The VRR-NUC domain-containing protein from Pyramidobacter poses a problem of mixed chemistry. Across the helices, strand and loops of this site, exposed aromatic and aliphatic side chains lie among lysines, arginines and glutamates, so a binder has to cover greasy surface without stranding the charges beside it.

Target sequence: MLEKDLEKYFNAAAERKGYMSLKFVSPAWRGVPDRIVFGAGRCYLVEFKNGLEGRLSKLQEFMFWRFKIRGFPVTVLRTKEEVDLFVDGLSSVRLSASGDRVDP

Starting antibody Fv: VH: EVQLVESGGGLVQPGGSLRLSCATSGYTYEFYIFHWMRQAPGKGLEWVAGIDAEFGLKSHNQRFMDRFTISVDKSTSTAYMQMNSLRAEDTAVYYCARRDFGDDEDEQTDDFVWGQGTLVTVSS VL: DIQMTQSPSSLSASVGDRVTITCRASQDIYSSLNWYQQKPGKAPKLLIYYGSKLASGVPSRFSGSGSGTDYTLTISSLQPEDFATYYCQQDYFAPLTFGQGTKVEIK

Here is the predicted structure of the unmutated complex.
């Protein structure tokens, strides 16, 4: 499965749970993860790699450590099964008609 | 081959201070992270702190945050740990470990090197 | 903090045996898990990183598997030099944390 196909699969699954998945781009900083994902009052950082043999670049590993120590681990997803595990763990997003707090 | 040499351990009284050093020798990369780990006699491993060498961005185990401080001198590729208000339970072998990063996309993550350890004994 | 629990705490096995050590995380860590080997008086040595990837120079009899919260180190055919203590360690979230260790003794 190509990385782009895995990313598309992830985006569709996350959107079905009400999560907004955006391409993460930082012109000044190399090695940022592929996506920043928002929903249920939470923010997630996600990187996609091609199959079990896919590797992070050393710059990615270095940058991901910086996010990790700030409380934002980067989740690296290599397979459809890993995507399913991650998305199944997300809380569904819902809003009441009055805009009441969304439970995690 | 990259090698790490810890120094600064020794015998110290409770309440005392020590400064540990971790010097890198051999070939090194521009981007790297130092860690300090410790192992009390007969016990398991414990992470104490980490620092990236480029920006000095630190992460401390909250358990030790007020007493131990990691730092790095990028120009000498040397990491330090200042240890204050030492207690008997801080007796351990302290290891530094270093992970180097390069620009090459296919470089391996097995550039993770540990030093030999330095013994800190806190006893009267 | 993510707690890492290893099982068993110790084991005895014969040369040639298949040895399995398990590690459980208190929350999902998405394969951000390392395995180390430590011999008495020596620094730990990385065996497996990212759950299943073999570190350079490590014999192919070592393998890692698992996902989510449950991870396994397997030695397919135990050798005399494999007498050591093994640690799992998560690097998904700071602080980095280790399991309590598993001592492997040769019968």
């Amino acid at each position: 499965m190509l990385e782009k196909d895995l990313e598309k699969y992830f985006n569709a699954a996350a959107e079905r749970k009400g999560y907004m998945s955006l391409k993460f781009v930082s012109p000044a900083w190399r090695g940022v993860p592929d996506r920043i994902v928002f929903g249920a009052g939470r923010c997630y950082l996600v990187e996609f790699k091609n199959g079990l043999e896919g590797r992070l670049s050393k710059l990615q590993e270095f940058m991901f450590w910086r996010f990790k120590i700030r409380g934002f681990p980067v989740t690296v997803l290599r397979t459809k099964e890993e995507v399913d595990l991650f998305v199944d763990g997300l809380s569904s997003v819902r809003l009441s008609a009055s805009g009441d707090r969304v439970d995690p | 081959e990259v090698q790490l040499v810890e120094s600064g351990g020794g015998l110290v009284q409770p309440g005392g201070s020590l400064r540990l050093s971790c010097a890198t020798s051999g070939y090194t990369y521009e981007f790297y992270i130092f860690h300090w780990m410790r192992q009390a006699p007969g016990k398991g491993l414990e992470w104490v702190a980490g620092i990236d060498a480029e920006f000095g961005l630190k992460s401390h185990n909250q358990r030790f945050m007020d007493r131990f401080t990691i730092s790095v001198d990028k120009s000498t590729s040397t990491a330090y740990m200042q240890m204050n208000s030492l207690r008997a339970e801080d007796t351990a072998v302290y290891y530094c470990a270093r992970r180097d990063f390069g620009d090459d996309e296919d470089e391996q993550t097995d550039d993770f090197v540990w030093g030999q350890g330095t013994l800190v004994t806190v006893s009267s | 903090d993510i707690q890492m629990t290893q099982s068993p705490s110790s084991l005895s096995a014969s040369v040639g045996d298949r040895v399995t050590i398990t590690c459980r995380a208190s929350q999902d860590i998405y394969s951000s898990l390392n395995w180390y080997q430590q011999k008495p008086g020596k620094a730990p040595k990385l065996l497996i990183y990212y759950g299943s990837k073999l570190a350079s120079g490590v014999p192919s009899r070592f393998s890692g598997s698992g996902s989510g919260t449950d991870y396994t180190l397997t030695i397919s055919s135990l050798q005399p030099e494999d007498f050591a203590t093994y640690y799992c360690q998560q690097d998904y979230f700071a602080p980095l944390t280790f399991g309590q260790g598993t001592k492997v003794e040769i019968k």

H: and L: mark the binder's heavy and light chains, each numbered sequentially, and residues without a prefix belong to the target. Every structure and outcome here is computed, and none is measured. Each design is made from the template, meaning the best design so far.

The first design combines H:Gly50Tyr and H:Leu57Met in CDR-H2, where the glycine grazes Trp65 and the leucine rests against Ile69 and Arg70. The predicted affinity trails that of the template by a wide margin. No reliable pose emerges to explain this. A ring may not fit where there was only glycine, but the two mutations are not separated.

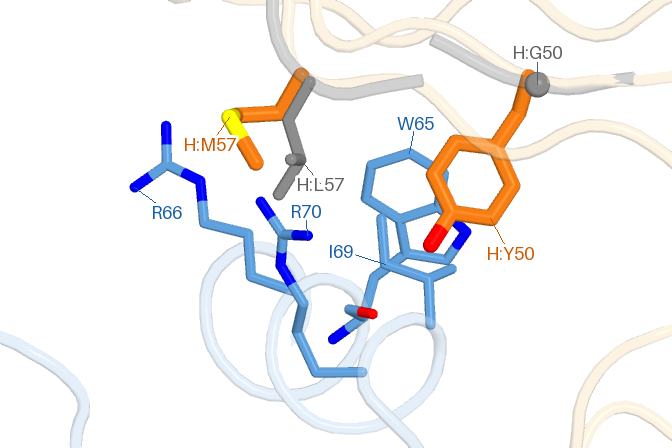
H:Gly50Tyr and H:Leu57Met overlaid on the template's pose, with old side chains gray, new ones orange, and target Trp65, Arg66, Ile69 and Arg70 blue. The close-ups each come from a single predicted structure, whose polar contacts are dashed; only those that persist from model to model count as bonds in the text.

L:Tyr30Glu replaces a CDR-L1 ring lying on Thr75, Leu85 and Phe86, while L:Tyr49Trp changes a framework residue just within reach of Arg55. This binder is predicted to be far looser than the template. Its placement is uncertain, though a carboxylate against a largely nonpolar patch is a plausible cost, as is the larger framework ring.

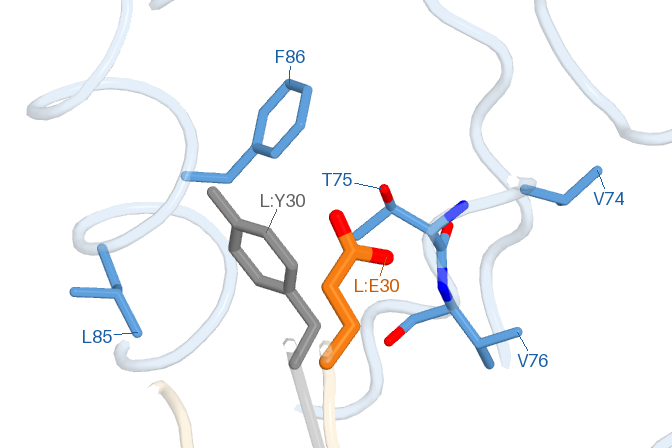
L:Tyr30Glu overlaid on the template's pose, near Thr75, Leu85 and Phe86.

L:Tyr30Asn, on its own, takes the same ring away from Thr75, Leu85 and Phe86. With this mutation, engagement with the target is expected to be preserved. The asparagine touches Thr75 and Val76 and hydrogen-bonds to the Val76 backbone, while H:Leu57 loses Ile69. The new bond may offset the lost packing, and the template stays as it is.

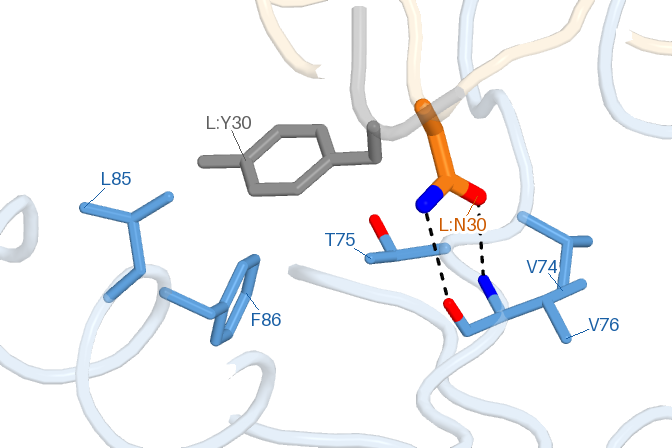
L:Tyr30Asn beside Thr75, Val76, Leu85 and Phe86.

H:Gln108Tyr alters a CDR-H3 residue whose backbone hydrogen-bonds to Lys58. In this variant, interaction with the target is predicted to be disfavoured. No dependable contacts are available, so it is only a guess that the ring disturbs the loop near the lysine.

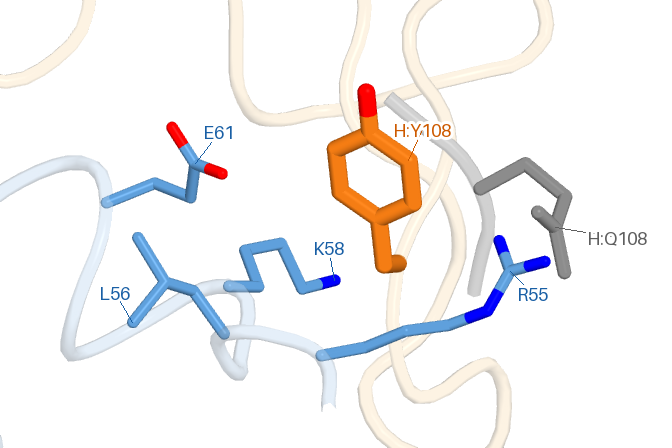
H:Gln108Tyr with Arg55, Lys58 and Glu61.

Also in CDR-H3, H:Phe101Trp enlarges a ring that sits against Lys58, Glu61 and Phe62, and H:Asp103Met replaces an acid with no steady partner on the target. The computed affinity falls short of the template's. The complex has no trustworthy geometry, but the indole may be too large for the space the phenylalanine fills.

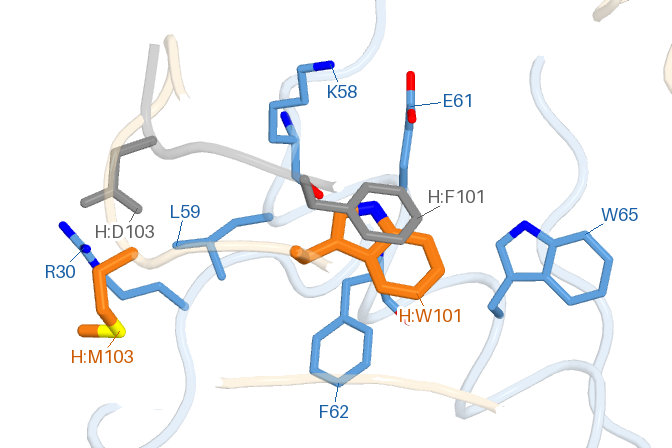
H:Phe101Trp and H:Asp103Met with Lys58, Glu61, Phe62 and Trp65.

H:Ile33Trp in CDR-H1 comes with L:Ala94Tyr in CDR-L3. The isoleucine contacts Phe62 and Trp65, and the alanine only brushes Lys68. Binding is modelled as much looser than the template's. No clear pose results, and crowding by either new ring could be responsible.

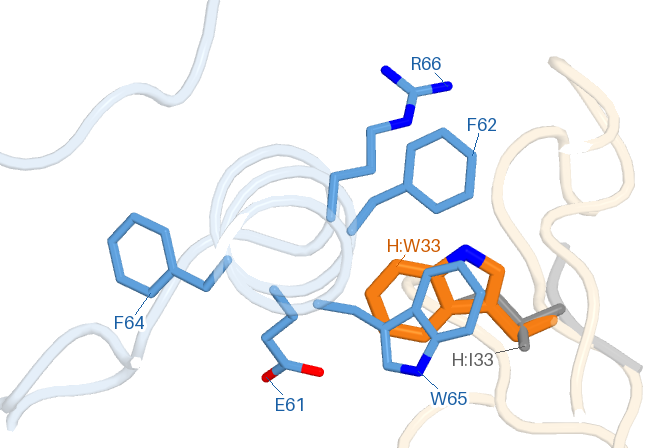
H:Ile33Trp overlaid on the template's pose, near Phe62 and Trp65.

H:Gln108Asp and L:Ala94Phe revisit the glutamine bonded through its backbone to Lys58 and the alanine next to Lys68. If the binder takes on both, its predicted engagement is about unchanged, and neither is kept. L:Phe94 lies against Trp65, Lys68 and Ile69, H:Asp108 only skims Arg55 and Lys58, and H:Glu107 gains a salt bridge to Arg55. However, L:Tyr30 loses Leu85 and L:Phe93 loses Pro73, so gains and losses may cancel. Since a ring can fit at L:94, H:Ile33Trp becomes the likelier problem in the preceding design.

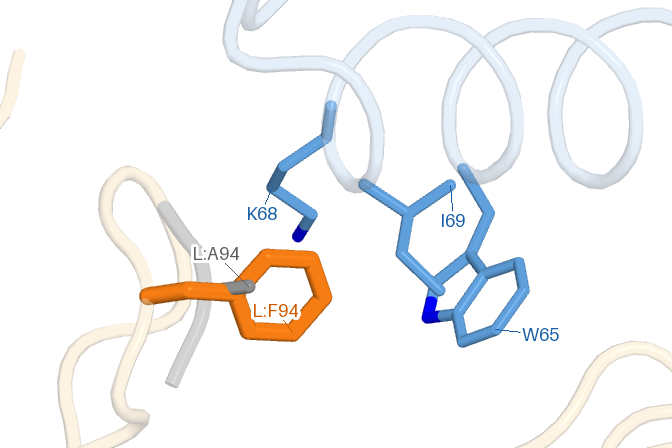
L:Ala94Phe with Trp65, Lys68 and Ile69.

H:Asp103Trp changes the CDR-H3 acid that lacks a steady contact, and L:Tyr92His changes a CDR-L3 residue that covers Pro73 and Thr75 and hydrogen-bonds to the latter. The modelled interaction is strongly disfavoured. With no settled pose, loss of the tyrosine's hold on the strand is a reasonable suspicion, although the tryptophan may contribute.

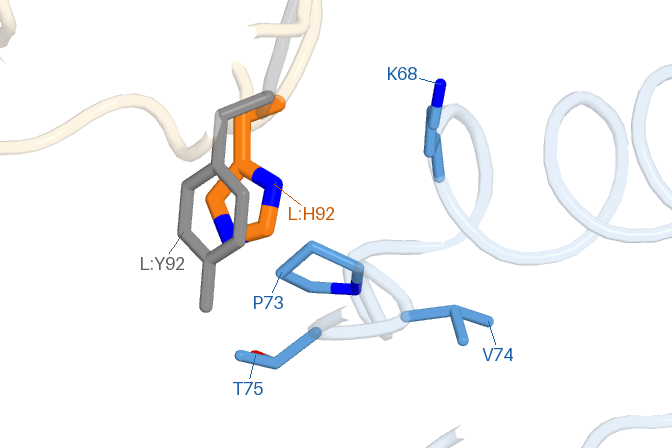
L:Tyr92His with Lys68, Pro73 and Thr75.

H:Phe101Asp puts a small acid in place of the ring against Lys58, Glu61 and Phe62. Its expected affinity is below that of the template. The new contacts cannot be assigned, but aspartate offers little packing surface and could repel Glu61. Together with the tryptophan design, this suggests a preference for a nonpolar side chain of about phenylalanine's size.

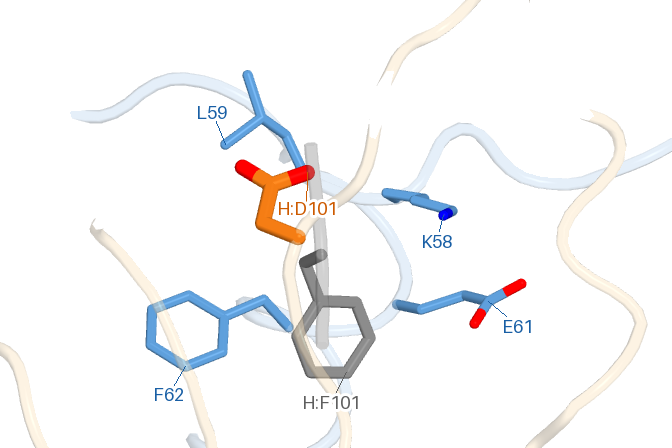
H:Phe101Asp overlaid on the template's pose, near Lys58, Glu61 and Phe62.

H:Phe55Glu replaces a CDR-H2 ring resting on Trp29 and Arg66, and L:Ser31Arg replaces a CDR-L1 serine that hardly reaches Glu82. The binder is predicted to be far tighter, and it becomes the template. H:Glu55 keeps both neighbours and forms a salt bridge with Arg66, while L:Arg31 pairs with Glu82 and leans on Leu52. H:Asp110 also gains a salt bridge to Lys58. Matching charges on both sides of the site probably explains the gain, though neither mutation can be credited alone.

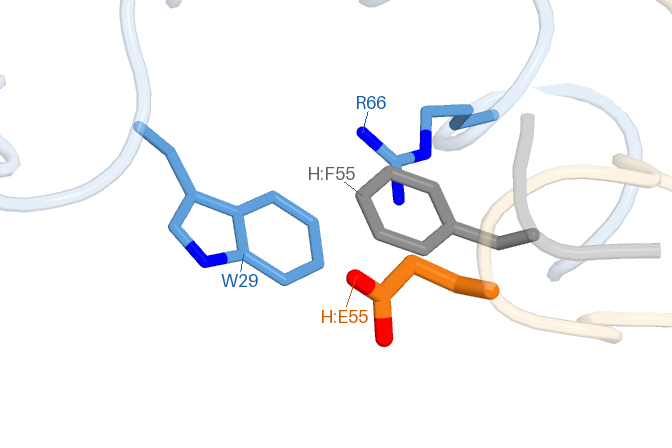
H:Phe55Glu with Trp29 and Arg66.

H:Leu57Ala shortens a side chain that now lies against Arg70, and L:Asp28Ile replaces a CDR-L1 acid that touches Leu85. With these mutations, engagement is expected to be enhanced, and both are carried forward. The alanine makes only glancing contact with Ile69 and Arg70, and the isoleucine stays on Leu85. A hydrocarbon should suit that leucine better than a carboxylate does, and the shorter H:57 may relieve crowding.

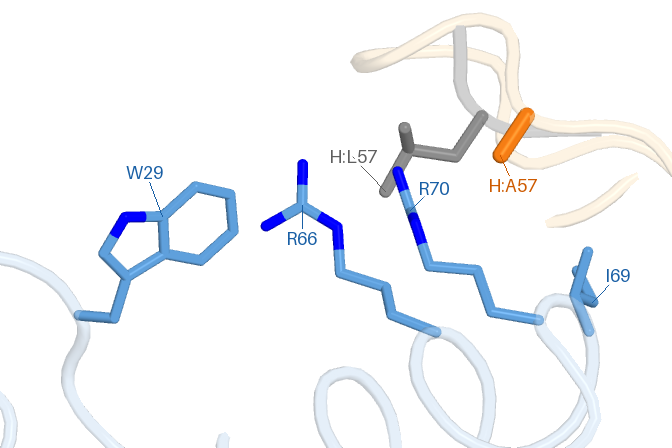
H:Leu57Ala with Arg66, Ile69 and Arg70.

H:Arg99Tyr replaces the CDR-H3 arginine that forms a salt bridge with Glu61. The computed interaction is essentially unaffected, so the arginine stays. The tyrosine settles against Trp65, apparently trading an ion pair for aromatic packing of similar worth.

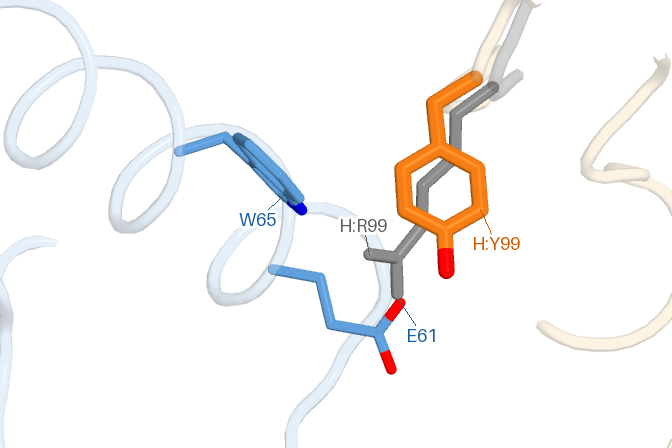
H:Arg99Tyr with Glu61 and Trp65.

H:Asp104Ser alters a CDR-H3 residue that touches Ser57 and hydrogen-bonds to the Lys58 backbone. It comes with L:Tyr30Phe, at a ring now on Thr75, Leu77 and Phe86. The predicted affinity roughly equals that of the template, which is retained. The serine is left with faint contact to Lys58, while the phenylalanine keeps the tyrosine's neighbours and adds Leu85. The tyrosine hydroxyl looks dispensable, although opposing effects could be hidden in the pair.

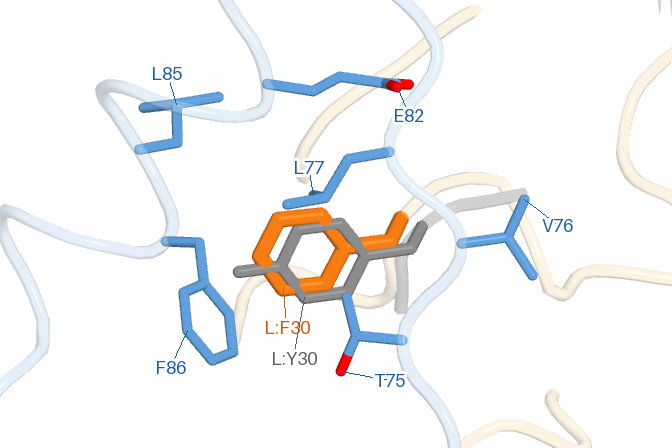
L:Tyr30Phe with Thr75, Leu77, Leu85 and Phe86.

H:Phe31Leu and H:Tyr32Phe change adjacent CDR-H1 residues, the first pressed against Phe62 and the second at its fringe. Binding is modelled as on par with the template, and neither mutation is adopted. Both contacts persist much as before, which suggests that an aliphatic side chain can do the work of a ring at H:31.

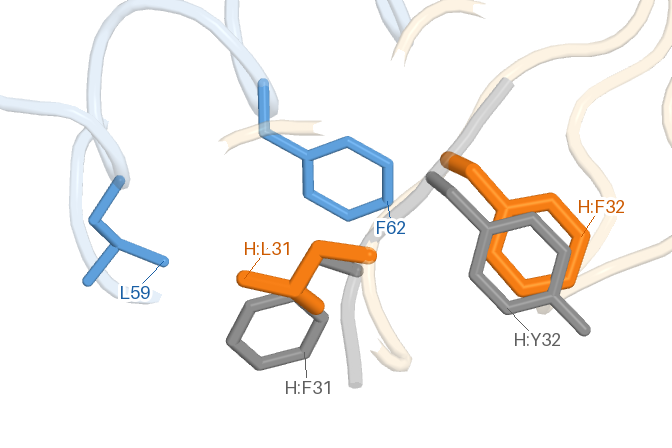
H:Phe31Leu and H:Tyr32Phe with Leu59 and Phe62.

L:Lys53Arg exchanges bases in CDR-L2, where the template's lysine scarcely meets Leu52. If the binder takes on this mutation, its predicted engagement improves, making this the new template. The arginine hydrogen-bonds to the backbone of Leu52 and Gly54 and lies along Arg55, which also gains a hydrogen bond from L:Tyr49. The branched guanidinium can reach several acceptors at once, and this seems to outweigh the nearby positive charges of Arg55 and Arg78.

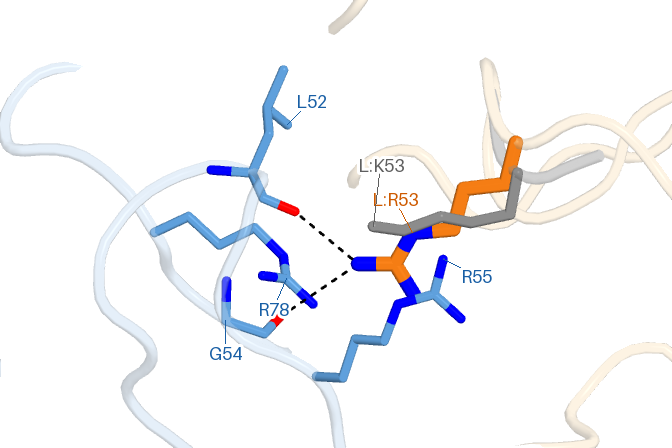
L:Lys53Arg with Leu52, Gly54, Arg55 and Arg78.

H:Asp52Glu lengthens a CDR-H2 acid that touches and pairs with Arg66, and H:Asp111His replaces a CDR-H3 acid with no lasting target contact in this template. Interaction is predicted to be favoured, and both mutations join the template. H:Glu52 forms salt bridges with Arg66 and Arg70 and contacts Ile69, while the histidine finds no steady partner. H:Glu54 gains packing against Phe62 and Arg66, as does H:Phe101 against Lys58, whereas H:Glu55 loses its packing with Arg66 and L:Tyr92 with Pro73. The longer reach of glutamate is the more visible explanation, but no design isolates it.

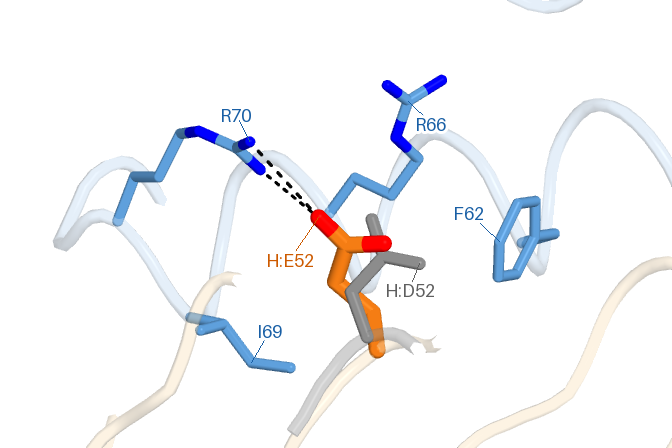
H:Asp52Glu with Phe62, Arg66, Ile69 and Arg70.

L:Asp91Tyr changes a CDR-L3 residue that abuts Trp65 and hydrogen-bonds through its backbone to Lys68. The computed affinity trails the template's, so the aspartate remains. The backbone bond survives but the Trp65 contact is lost, perhaps because the ring cannot fit where the short acid sits.

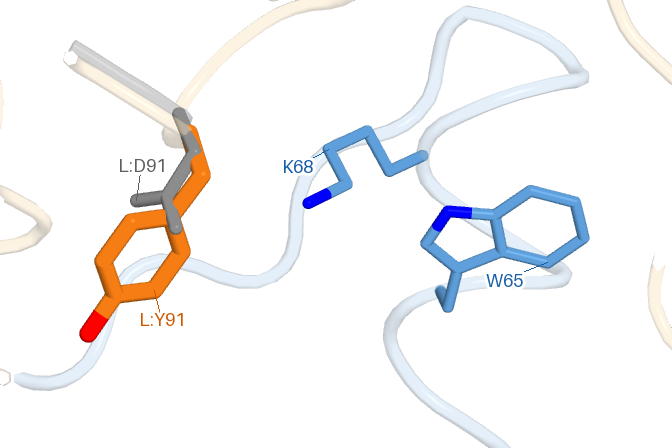
L:Asp91Tyr with Trp65 and Lys68.

H:Glu55Trp replaces an acid now paired with both Arg66 and Arg70, and L:Ile28Asp restores the original residue against Leu85. This binder is expected to be far looser than the template and is set aside. The tryptophan lies on Trp29 with the salt bridges gone, and the aspartate still meets Leu85. H:Glu54 swaps packing against Arg66 for a salt bridge, while H:Asp103 and H:Asp106 lose their backbone bonds to Lys58. Poorer pairing of the arginines and the return of a charge beside the leucine may both contribute.

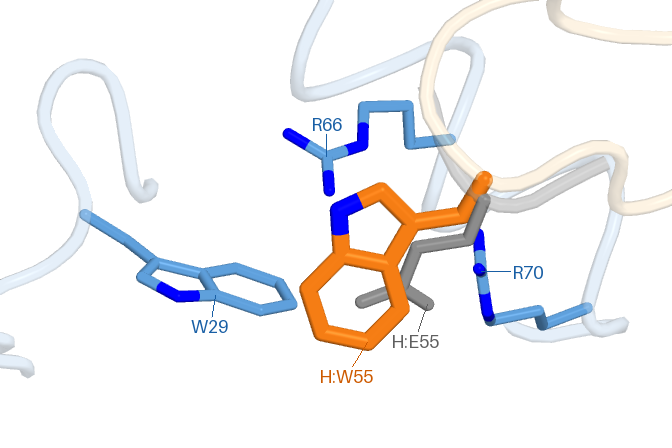
H:Glu55Trp with Trp29, Arg66 and Arg70.

The best design overall carries H:Asp52Glu, H:Phe55Glu, H:Leu57Ala, H:Asp111His, L:Asp28Ile, L:Ser31Arg and L:Lys53Arg. It is predicted to bind far better than the starting Fv, and its interface is modelled with confidence.

Final sequence: VH: EVQLVESGGGLVQPGGSLRLSCATSGYTYEFYIFHWMRQAPGKGLEWVAGIEAEEGAKSHNQRFMDRFTISVDKSTSTAYMQMNSLRAEDTAVYYCARRDFGDDEDEQTDHFVWGQGTLVTVSS VL: DIQMTQSPSSLSASVGDRVTITCRASQIIYRSLNWYQQKPGKAPKLLIYYGSRLASGVPSRFSGSGSGTDYTLTISSLQPEDFATYYCQQDYFAPLTFGQGTKVEIK

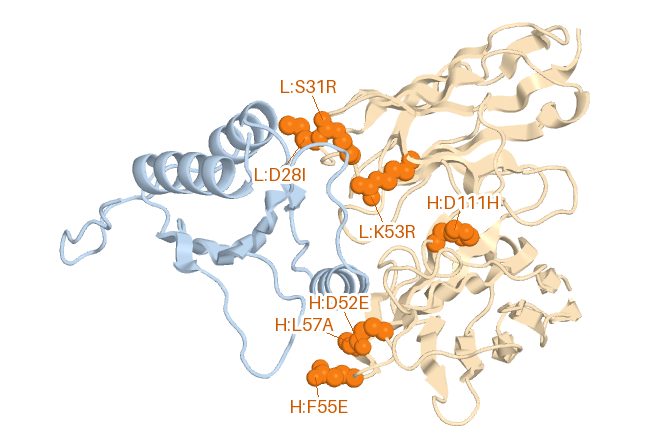
The whole final complex, with the target pale blue, the binder pale orange and side chains that differ from the start as orange spheres.

The predictions favour a closely fitted nonpolar centre with complementary charges around it. Phe62 and Trp65 form that centre, covered by H:Ile33 and H:Phe101, with phenylalanine or leucine at H:31. Around it, the preferred binder has glutamates at H:52 and H:55 for Arg66 and Arg70, a small residue at H:57, arginine at L:31 for Glu82, and an acidic CDR-H3 that holds Lys58 through H:Asp110 and backbone bonds. On the light chain, the predictions also favour tyrosine at L:92 against Thr75, a hydrophobic L:28 against Leu85, and arginine at L:53 for the backbone of Leu52 and Gly54. That arginine is the only gain traced to a single mutation, as the others come in pairs.

There is latitude at L:30, which accepts tyrosine, phenylalanine or asparagine, and at H:99, which accepts arginine or tyrosine. The predictions argue against an acid at H:101 and tyrosine at H:108 or L:91. With less certainty, because the evidence comes from paired mutations, they also discourage larger rings at H:33, H:50 and H:101, an acid at L:30, histidine at L:92, and giving up the charge at H:55 for aromatic bulk.